Substitutions in a minibinder against UPF0311 protein CA_C3321

The starting design is a 79-residue minibinder with four helices, and the prediction cannot say with confidence how it sits on its target, UPF0311 protein CA_C3321 from Clostridium acetobutylicum. All structures and effects on binding here are computed, so they are plausible estimates and not measurements.

Target sequence, possibly one domain of the protein: MDITNIKEMNYEEVFSITITVDKPILIGQDDIVGRRQLIPIISGKVSGNNFNGKVLPGGIDSQIVRPDGKCELSARYAIRLDDGAAIYIENNGIRTVPDEYIEAVKSGEFVDPNAYYFRTIPTFETYSPKYKWMMNHIFVCCASRLPENVLLKFYKIS

Starting binder, the first running best: MSKRERLSKRERRLLGMIPYLLEEVGMSVDEFLDFLRDQGMSDEEIVAFFAAAIDAGKEEEKPLIRELYERAREIAAAR

Structure prediction before any mutation:
Amino acid sequence: MDITNIKEMNYEEVFSITITVDKPILIGQDDIVGRRQLIPIISGKVSGNNFNGKVLPGGIDSQIVRPDGKCELSARYAIRLDDGAAIYIENNGIRTVPDEYIEAVKSGEFVDPNAYYFRTIPTFETYSPKYKWMMNHIFVCCASRLPENVLLKFYKIS
Amino acid sequence: MSKRERLSKRERRLLGMIPYLLEEVGMSVDEFLDFLRDQGMSDEEIVAFFAAAIDAGKEEEKPLIRELYERAREIAAAR
Repeated sequence: MDITNIKEMNYEEVFSITITVDKPILIGQDDIVGRRQLIPIISGKVSGNNFNGKVLPGGIDSQIVRPDGKCELSARYAIRLDDGAAIYIENNGIRTVPDEYIEAVKSGEFVDPNAYYFRTIPTFETYSPKYKWMMNHIFVCCASRLPENVLLKFYKIS
Repeated sequence: MSKRERLSKRERRLLGMIPYLLEEVGMSVDEFLDFLRDQGMSDEEIVAFFAAAIDAGKEEEKPLIRELYERAREIAAAR
């Protein structure tokens, strides 16, 4: 059996989300656990080919910045598409920032996203037959932190 | 006093995002103007921002900033 015959991985951008966030809520920090902060998700816009809508209020991104500077992200929120369908999203990932950019990113300054690594793995839950295919595919997000927003491009792995 | 020092902190942050959002992310001019409106800027504030940004931007960015300015003025005049 030749494992080199495994289908090559491909990807396709399916949609993007521009999330509007509120100020971080610091929970606490120390040199062992790291820094825990909650980022309220207030609103946002979903854009794609026949995949358009808005981010519903009430979501949250729970972030832990480890003592070595790695940020682990765990977001929970929902979107409503223009056709009325809703999709619940859990989006987990990591952000690693070179030391020279850490303070700029922490202070909310714009840093070119090519200067740091920010990737997440979302999962979807939906009760609309039209969108249930999303629960049967693996997605990856490329993410960009903007001063008041997070831009996410959602890629389906095929 | 540099032209960038006349810009507010928010304006400098917005100016810095233009090349990334329009050239790398691929936002259209109209999509970027919508993005600014979603940030809470009025049509007048958007026009004023680009008027100030034309001189503060890098030379290679100025044609794009002028295009944004002209489009913003068209939208403001139509309303």

Step 1. Carrying L14Y, M17S and A76R, the binder is predicted to bind worse than the running best. Helix 1 gains an aromatic ring and trades a hydrophobic methionine for a small polar serine, while helix 4 gains a positive charge. Neither design is placed reliably, so contacts cannot explain the loss.

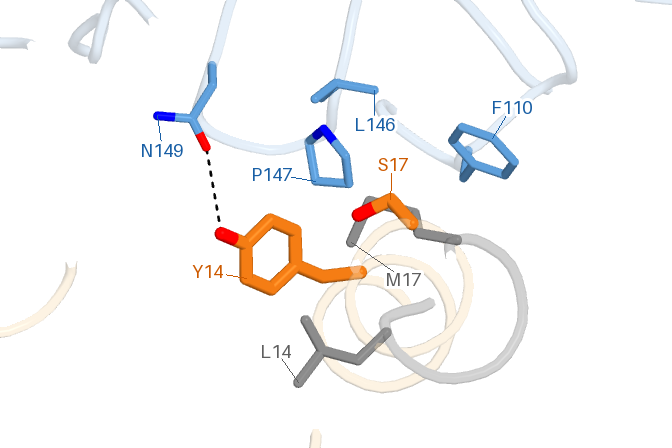
Binder substitutions M17S and L14Y with target Phe110, Leu146, Pro147 and Asn149, showing old side chains in gray, new ones in orange and target residues in blue. These views use one predicted model apiece and draw its polar contacts as dashes; the text goes by what most predictions agree on, which may be fewer bonds.

Step 2. The R13T, Y20R, Q39Y variant is expected to bind less strongly than the running best. Helix 1 loses a ring and has its arginine moved two turns along, and helix 2 gains a bulky tyrosine. The binder's position remains uncertain.

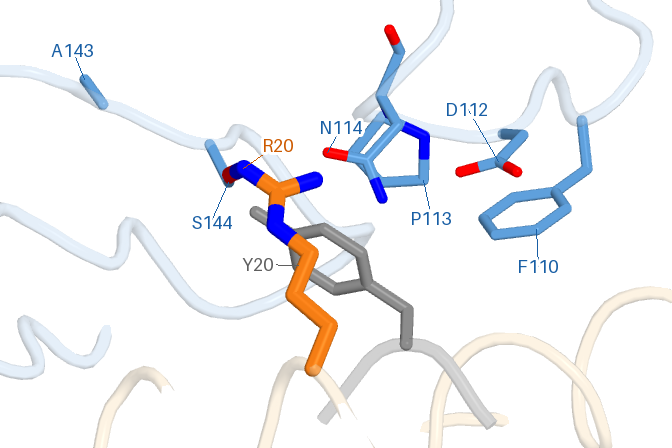
Binder substitution Y20R with target Phe110, Asp112, Pro113, Asn114 and Ser144.

Step 3. If Y20W and V25A are introduced, predicted binding is impaired. One side chain on helix 1 grows and another shrinks, but there is still no dependable interface against which to judge either.

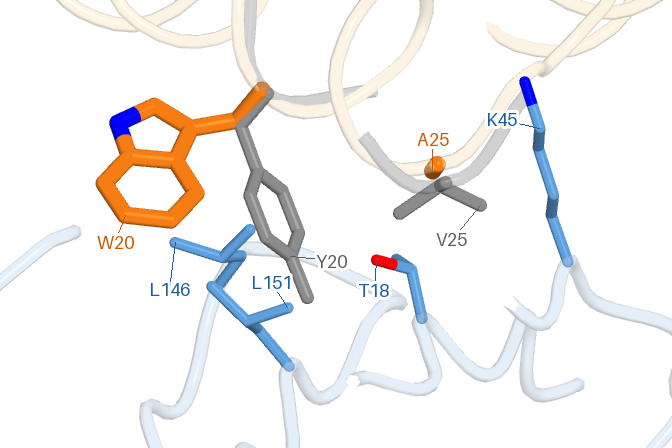
Y20W and V25A, with the old binder laid onto the new pose, and target Thr18, Lys45, Leu146 and Leu151.

Step 4. Once Y20W, Q39S and P63A are introduced, the design becomes a weaker binder in the prediction. The helix 1 tryptophan now comes with a shorter polar residue on helix 2 and the removal of a proline from helix 4. No clear binding mode emerges.

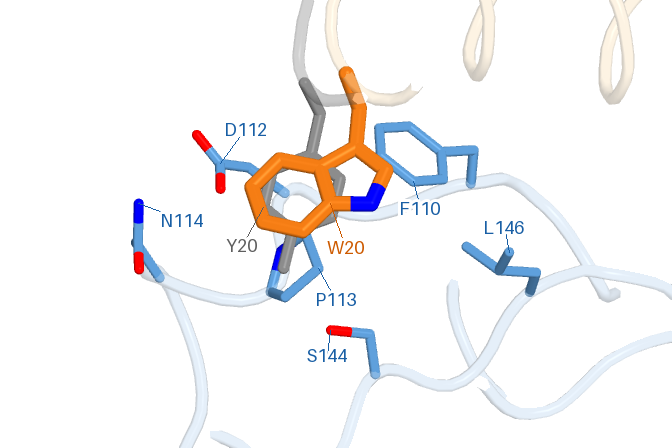
Binder substitution Y20W with target Phe110, Pro113, Ser144 and Leu146.

Step 5. With G16P and F35M, the binder is modelled as binding worse than the running best. A rigid proline replaces a flexible glycine on helix 1, and a pliable methionine replaces a ring on helix 2. Placement is again unresolved, and the starting design stays.

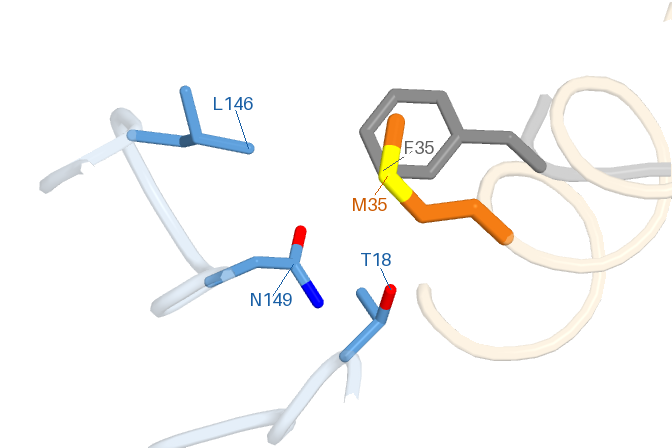
Binder substitution F35M with target Thr18, Leu146 and Asn149.

Step 6. The L14Y, G16P, Q39N variant is predicted to bind far more strongly than the running best, and it takes a definite position. On helix 1, Tyr14 hydrogen bonds to target Glu148, which a leucine side chain cannot do, and Pro16 rests against the ring of target Phe110. On helix 2, Asn39 hydrogen bonds to target Asn149, a natural pairing of amides. L14Y and G16P have each appeared in a weaker variant, so the gain may come from Asn39 or from the combination. All three are carried forward.

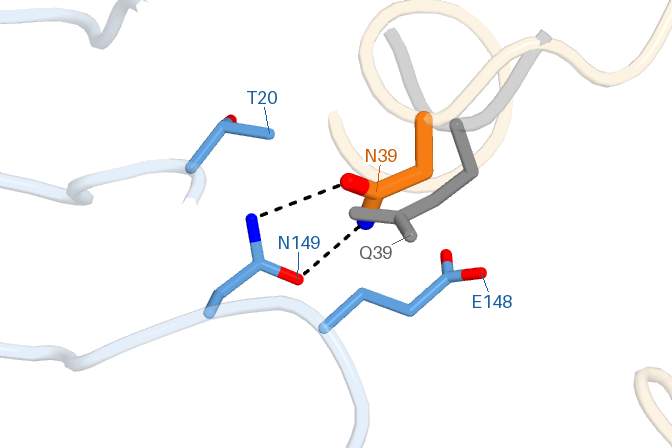
Binder substitution Q39N with target Thr20, Glu148 and Asn149.

Step 7. If Y14K and P16W are introduced, the computed verdict is a large impairment. The running best has Tyr14 bonded to target Glu148 and Pro16 against target Phe110, whereas the variant has no reliable placement. Lysine could in principle pair with glutamate, and tryptophan stack on phenylalanine, but their shapes may not suit the available space.

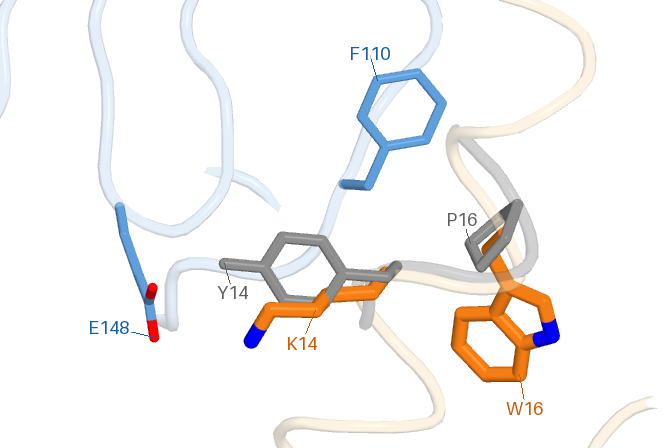
Binder substitutions Y14K and P16W with target Phe110 and Glu148.

Step 8. Once P16F and N39F are in place, the design is expected to be a much weaker binder. Its position becomes uncertain. Phenylalanine cannot reproduce the hydrogen bond from Asn39 to target Asn149, and a large ring replacing Pro16 may crowd target Phe110. Either could account for the loss.

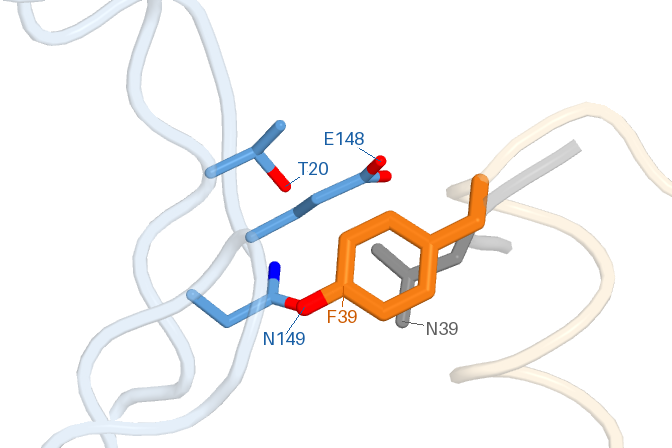
Binder substitution N39F with target Thr20, Glu148 and Asn149.

Step 9. Carrying F35S and D38W, the binder is predicted to bind far worse than the running best. Before the change, Phe35 lies against target Thr18, Leu146 and Asn149, and Asp38 forms a salt bridge with target Lys45. Helix 2 gives up both nonpolar bulk and a complementary charge, which plausibly explains why the variant has no settled position.

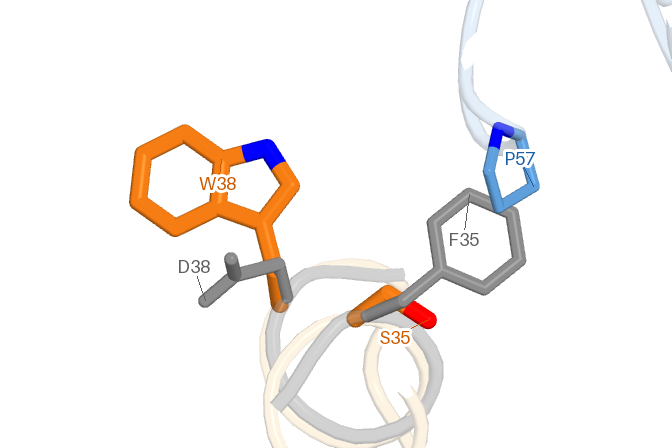
F35S and D38W, with the old binder laid onto the new pose, and target Pro57.

Step 10. For the V25A, F35M variant, computed binding is far stronger than for the running best. On helix 1, Val25 leans on target Leu151, whereas Ala25 makes a backbone hydrogen bond with target Lys153. Met35 keeps the phenylalanine's contacts with target Thr18 and Asn149 but not Leu146, and binder Asn39 gains a hydrogen bond to target Thr20. The slimmer side chains may let both helices settle closer to the target's strands. Each substitution has appeared in a weaker variant of the starting design, so their value probably depends on the surrounding sequence. Both are carried forward.

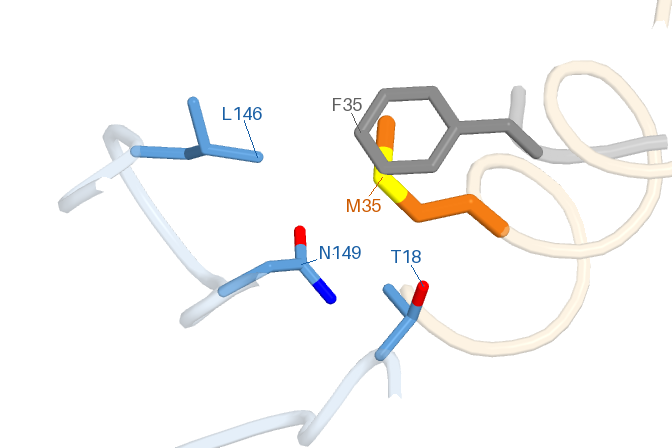
Binder substitution F35M alongside target Thr18, Leu146 and Asn149.

Step 11. If P16G, Y20W and I75L are introduced, modelled binding weakens. Gly16 only grazes target Phe110, where proline makes a proper contact. Trp20 lies against target Phe110 and Pro113, as tyrosine does, and also against Ser144 and Leu151, but the hydrogen bond to Ser144 is gone. Binder position 75, on helix 4, has no consistent contact either way. The wider ring apparently does not make up for what is lost.

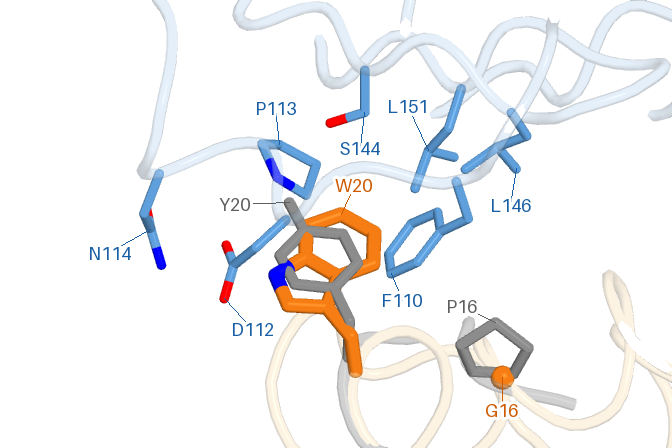
Binder substitutions Y20W and P16G with target Phe110, Pro113, Ser144 and Leu151.

Step 12. Once Y20W and D55E are introduced, the design becomes a slightly weaker binder in the prediction. Trp20 again exchanges the hydrogen bond to target Ser144 for broader packing, while position 55 on helix 3 makes no lasting contact. Binder Arg13 gains contact with target Gly108. Binder Glu24 loses its hydrogen bond to target Asn114 but also escapes the like charge of target Asp112. These mixed changes fit a small net cost.

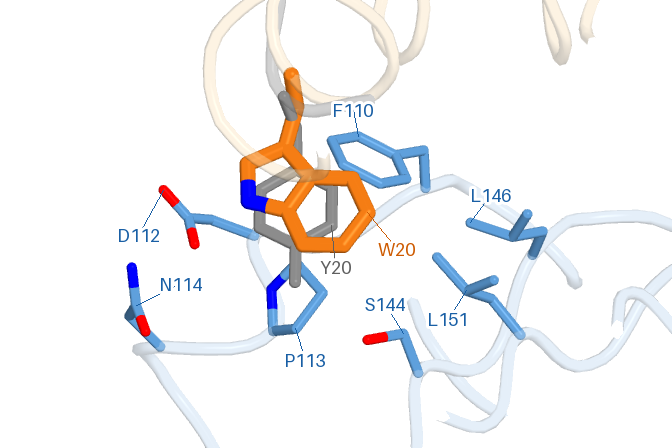
Binder substitution Y20W with target Phe110, Asp112, Pro113, Asn114, Ser144 and Leu151.

Step 13. With E24H and N39Y, the binder is expected to bind far worse than the running best. His24, on helix 1, keeps the bond to target Asn114 and removes the like-charge pairing with Asp112. Tyr39 presses against target Glu148 and Asn149 and still bonds to Asn149, but no longer to Thr20.

The effects spread. The salt bridge to target Glu148 passes from binder Arg10 to Arg13, contact with target Leu146 passes from binder Met17 to Met35, and binder Pro16 leaves target Phe110. The bulky tyrosine may be shifting the whole interface, although its effect cannot be separated from that of the histidine.

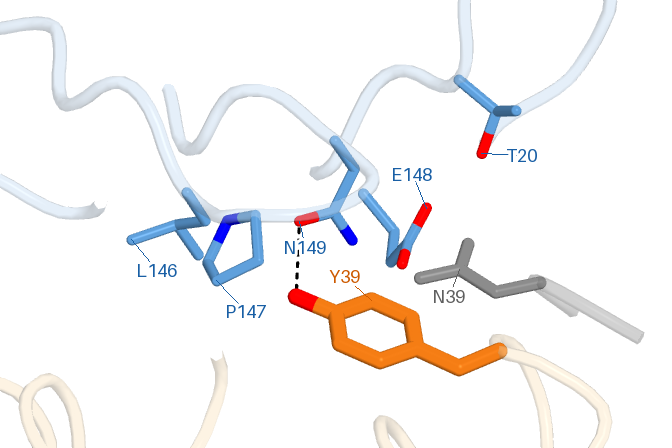
Binder substitution N39Y with target Thr20, Leu146, Pro147, Glu148 and Asn149.

Step 14. The P16G, M35D, N39S variant is predicted to bind much less strongly than the running best, and it cannot be placed with confidence. Glycine offers no side chain to target Phe110, aspartate puts a charge where methionine covers target Thr18 and Asn149, and serine may be too short to bond to both target Thr20 and Asn149.

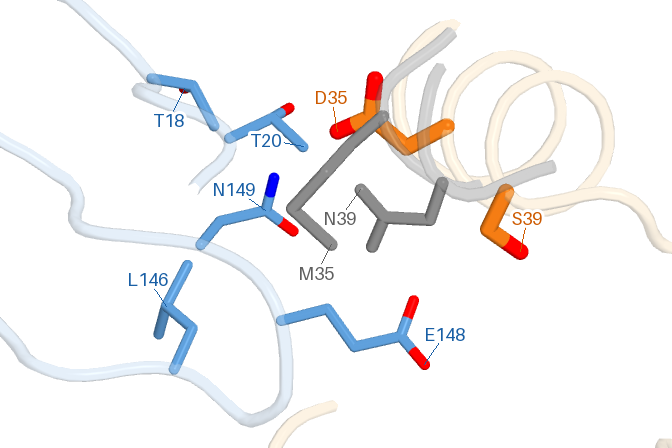
Binder substitutions N39S and M35D with target Thr18, Thr20, Glu148 and Asn149.

Step 15. If M35S and D38Y are introduced, computed binding falls sharply. The methionine covering target Thr18 and Asn149 and the carboxylate paired with target Lys45 both go, and the binding mode becomes unclear. As in step 9, the two positions change together, so neither can be blamed alone.

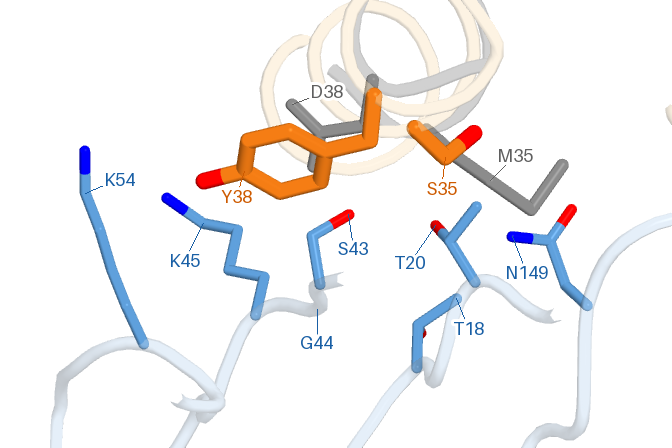
Binder substitutions D38Y and M35S with target Thr18, Thr20, Lys45 and Asn149.

Step 16. Once P16G and Y20W are in place, the design is modelled as a weaker binder. Gly16 hardly reaches target Phe110, Trp20 lacks the bond to target Ser144, and Glu24 disengages from target Asn114 and Asp112. The outcome matches step 11, suggesting that I75L matters little there. The loss exceeds that of step 12, which points to a cost from glycine itself, provided D55E is neutral.

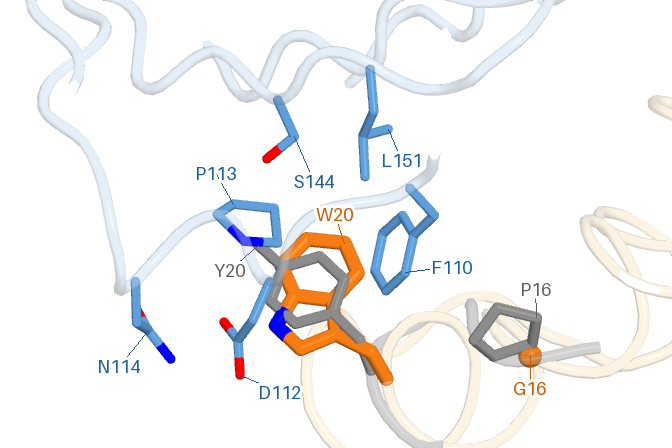
Binder substitutions Y20W and P16G with target Phe110, Asp112, Pro113, Asn114 and Ser144.

Step 17. Carrying P16A and A76R, the binder is predicted to bind slightly better than the running best. Ala16 sits against target Phe110 as proline does, position 76 on helix 4 has no persistent contact before or after, and binder Met17 loses touch with target Leu146. The contacts do not explain the gain. Alanine may suit the helix better than proline, but an indirect effect of Arg76 is also possible. Both are carried forward.

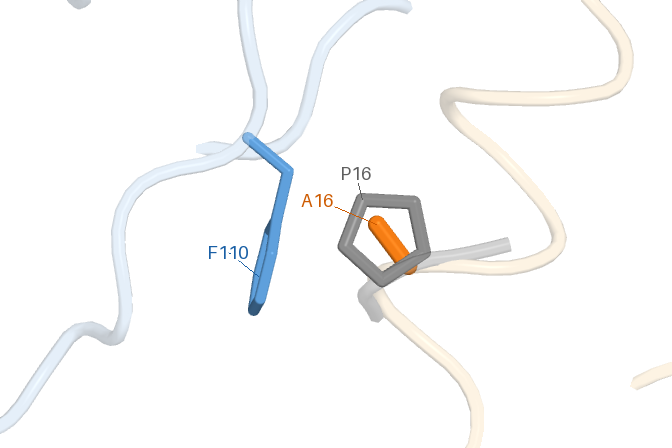
Binder substitution P16A with target Phe110.

Step 18. For the A16I, L21M variant, expected binding is weaker than for the running best. Both helix 1 positions keep their partners, Ile16 on target Phe110 and Met21 on target Leu146. Binder Arg10 and Tyr20 even add packing against target Glu148 and Ser144, respectively, so the contacts give no clear reason. Branched isoleucine may fit less comfortably, or flexible methionine may cost more to hold still.

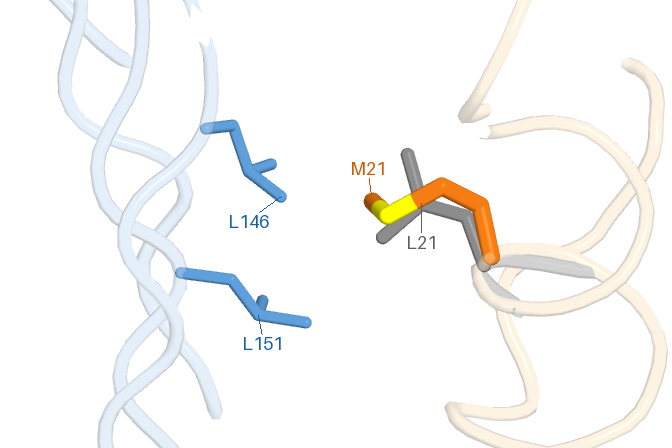
Binder substitution L21M with target Leu146 and Leu151.

Step 19. If L21G and I65L are introduced, the predicted verdict for binding is impairment. Gly21 gives up leucine's hydrophobic contact with target Leu146, while position 65 on helix 4 has no regular contact in either form. Binder Arg10 and Tyr14 gain packing on the target loop around Glu148. However, binder Arg13 loses its packing against target Glu109, Glu31 its hydrogen bond to target Ser47, and Asp38 its salt bridge to target Lys45. Leu21 may therefore help seat both helices.

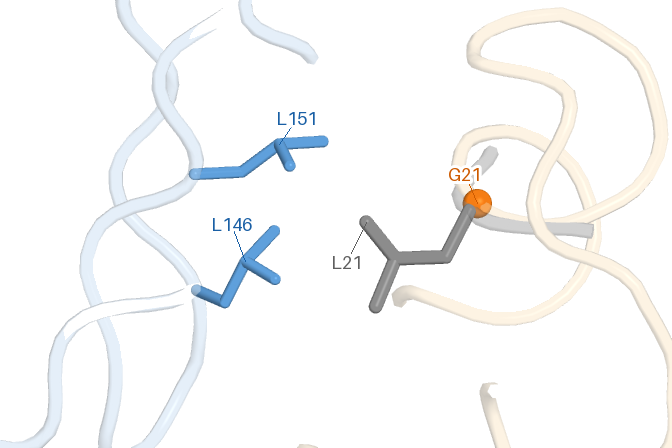
Binder substitution L21G with target Leu146 and Leu151.

The best design overall comes from step 17. It differs from the start by L14Y, G16A, V25A, F35M, Q39N and A76R, and is predicted to bind far better, with a confidently modelled interface.

Final binder: MSKRERLSKRERRYLAMIPYLLEEAGMSVDEFLDMLRDNGMSDEEIVAFFAAAIDAGKEEEKPLIRELYERAREIRAAR

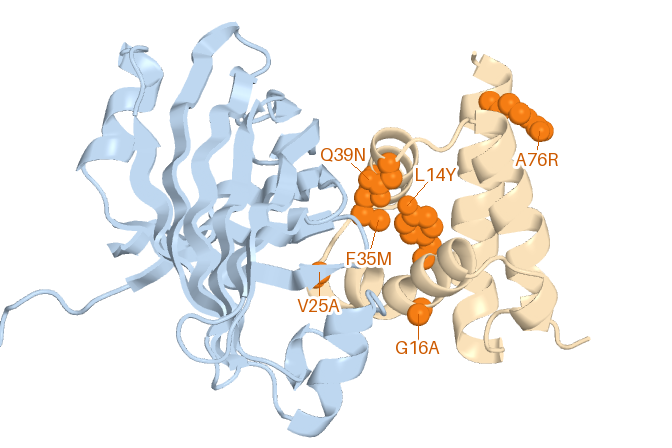
The whole final complex, with the target in pale blue, the binder in pale orange and the side chains that differ from the start as orange spheres.

Against this target, the predictions favor two helices laid across its strands and neighboring loops. On helix 1, they favor a compact side chain at position 16, alanine or proline, against target Phe110, with Met17 and Tyr20 covering the same ring. Tyr20 also bonds to target Ser144, Leu21 supplies a hydrophobic partner for target Leu146, and a small Ala25 accompanies the backbone bond with target Lys153. Polar contacts surround this patch: binder Arg10 and Tyr14 engage target Glu148, Arg13 pairs with target Glu109, and Glu24 bonds to target Asn114.

On helix 2, the favored set is a flexible, nonpolar Met35 over target Thr18 and Asn149, an acidic Asp38 facing target Lys45, a short amide at Asn39 linking target Thr20 and Asn149, and Glu31 bonded to target Ser47.

The predictions disfavor variants with glycine or bulky residues at binder position 16, tryptophan at 20, glycine or methionine at 21, serine or aspartate at 35, and aromatic rings at 38 or 39. Because the substitutions come in groups, these preferences are inferences. Taken together, they favor snug side chains that preserve the polar pairings over larger ones that simply touch more of the target.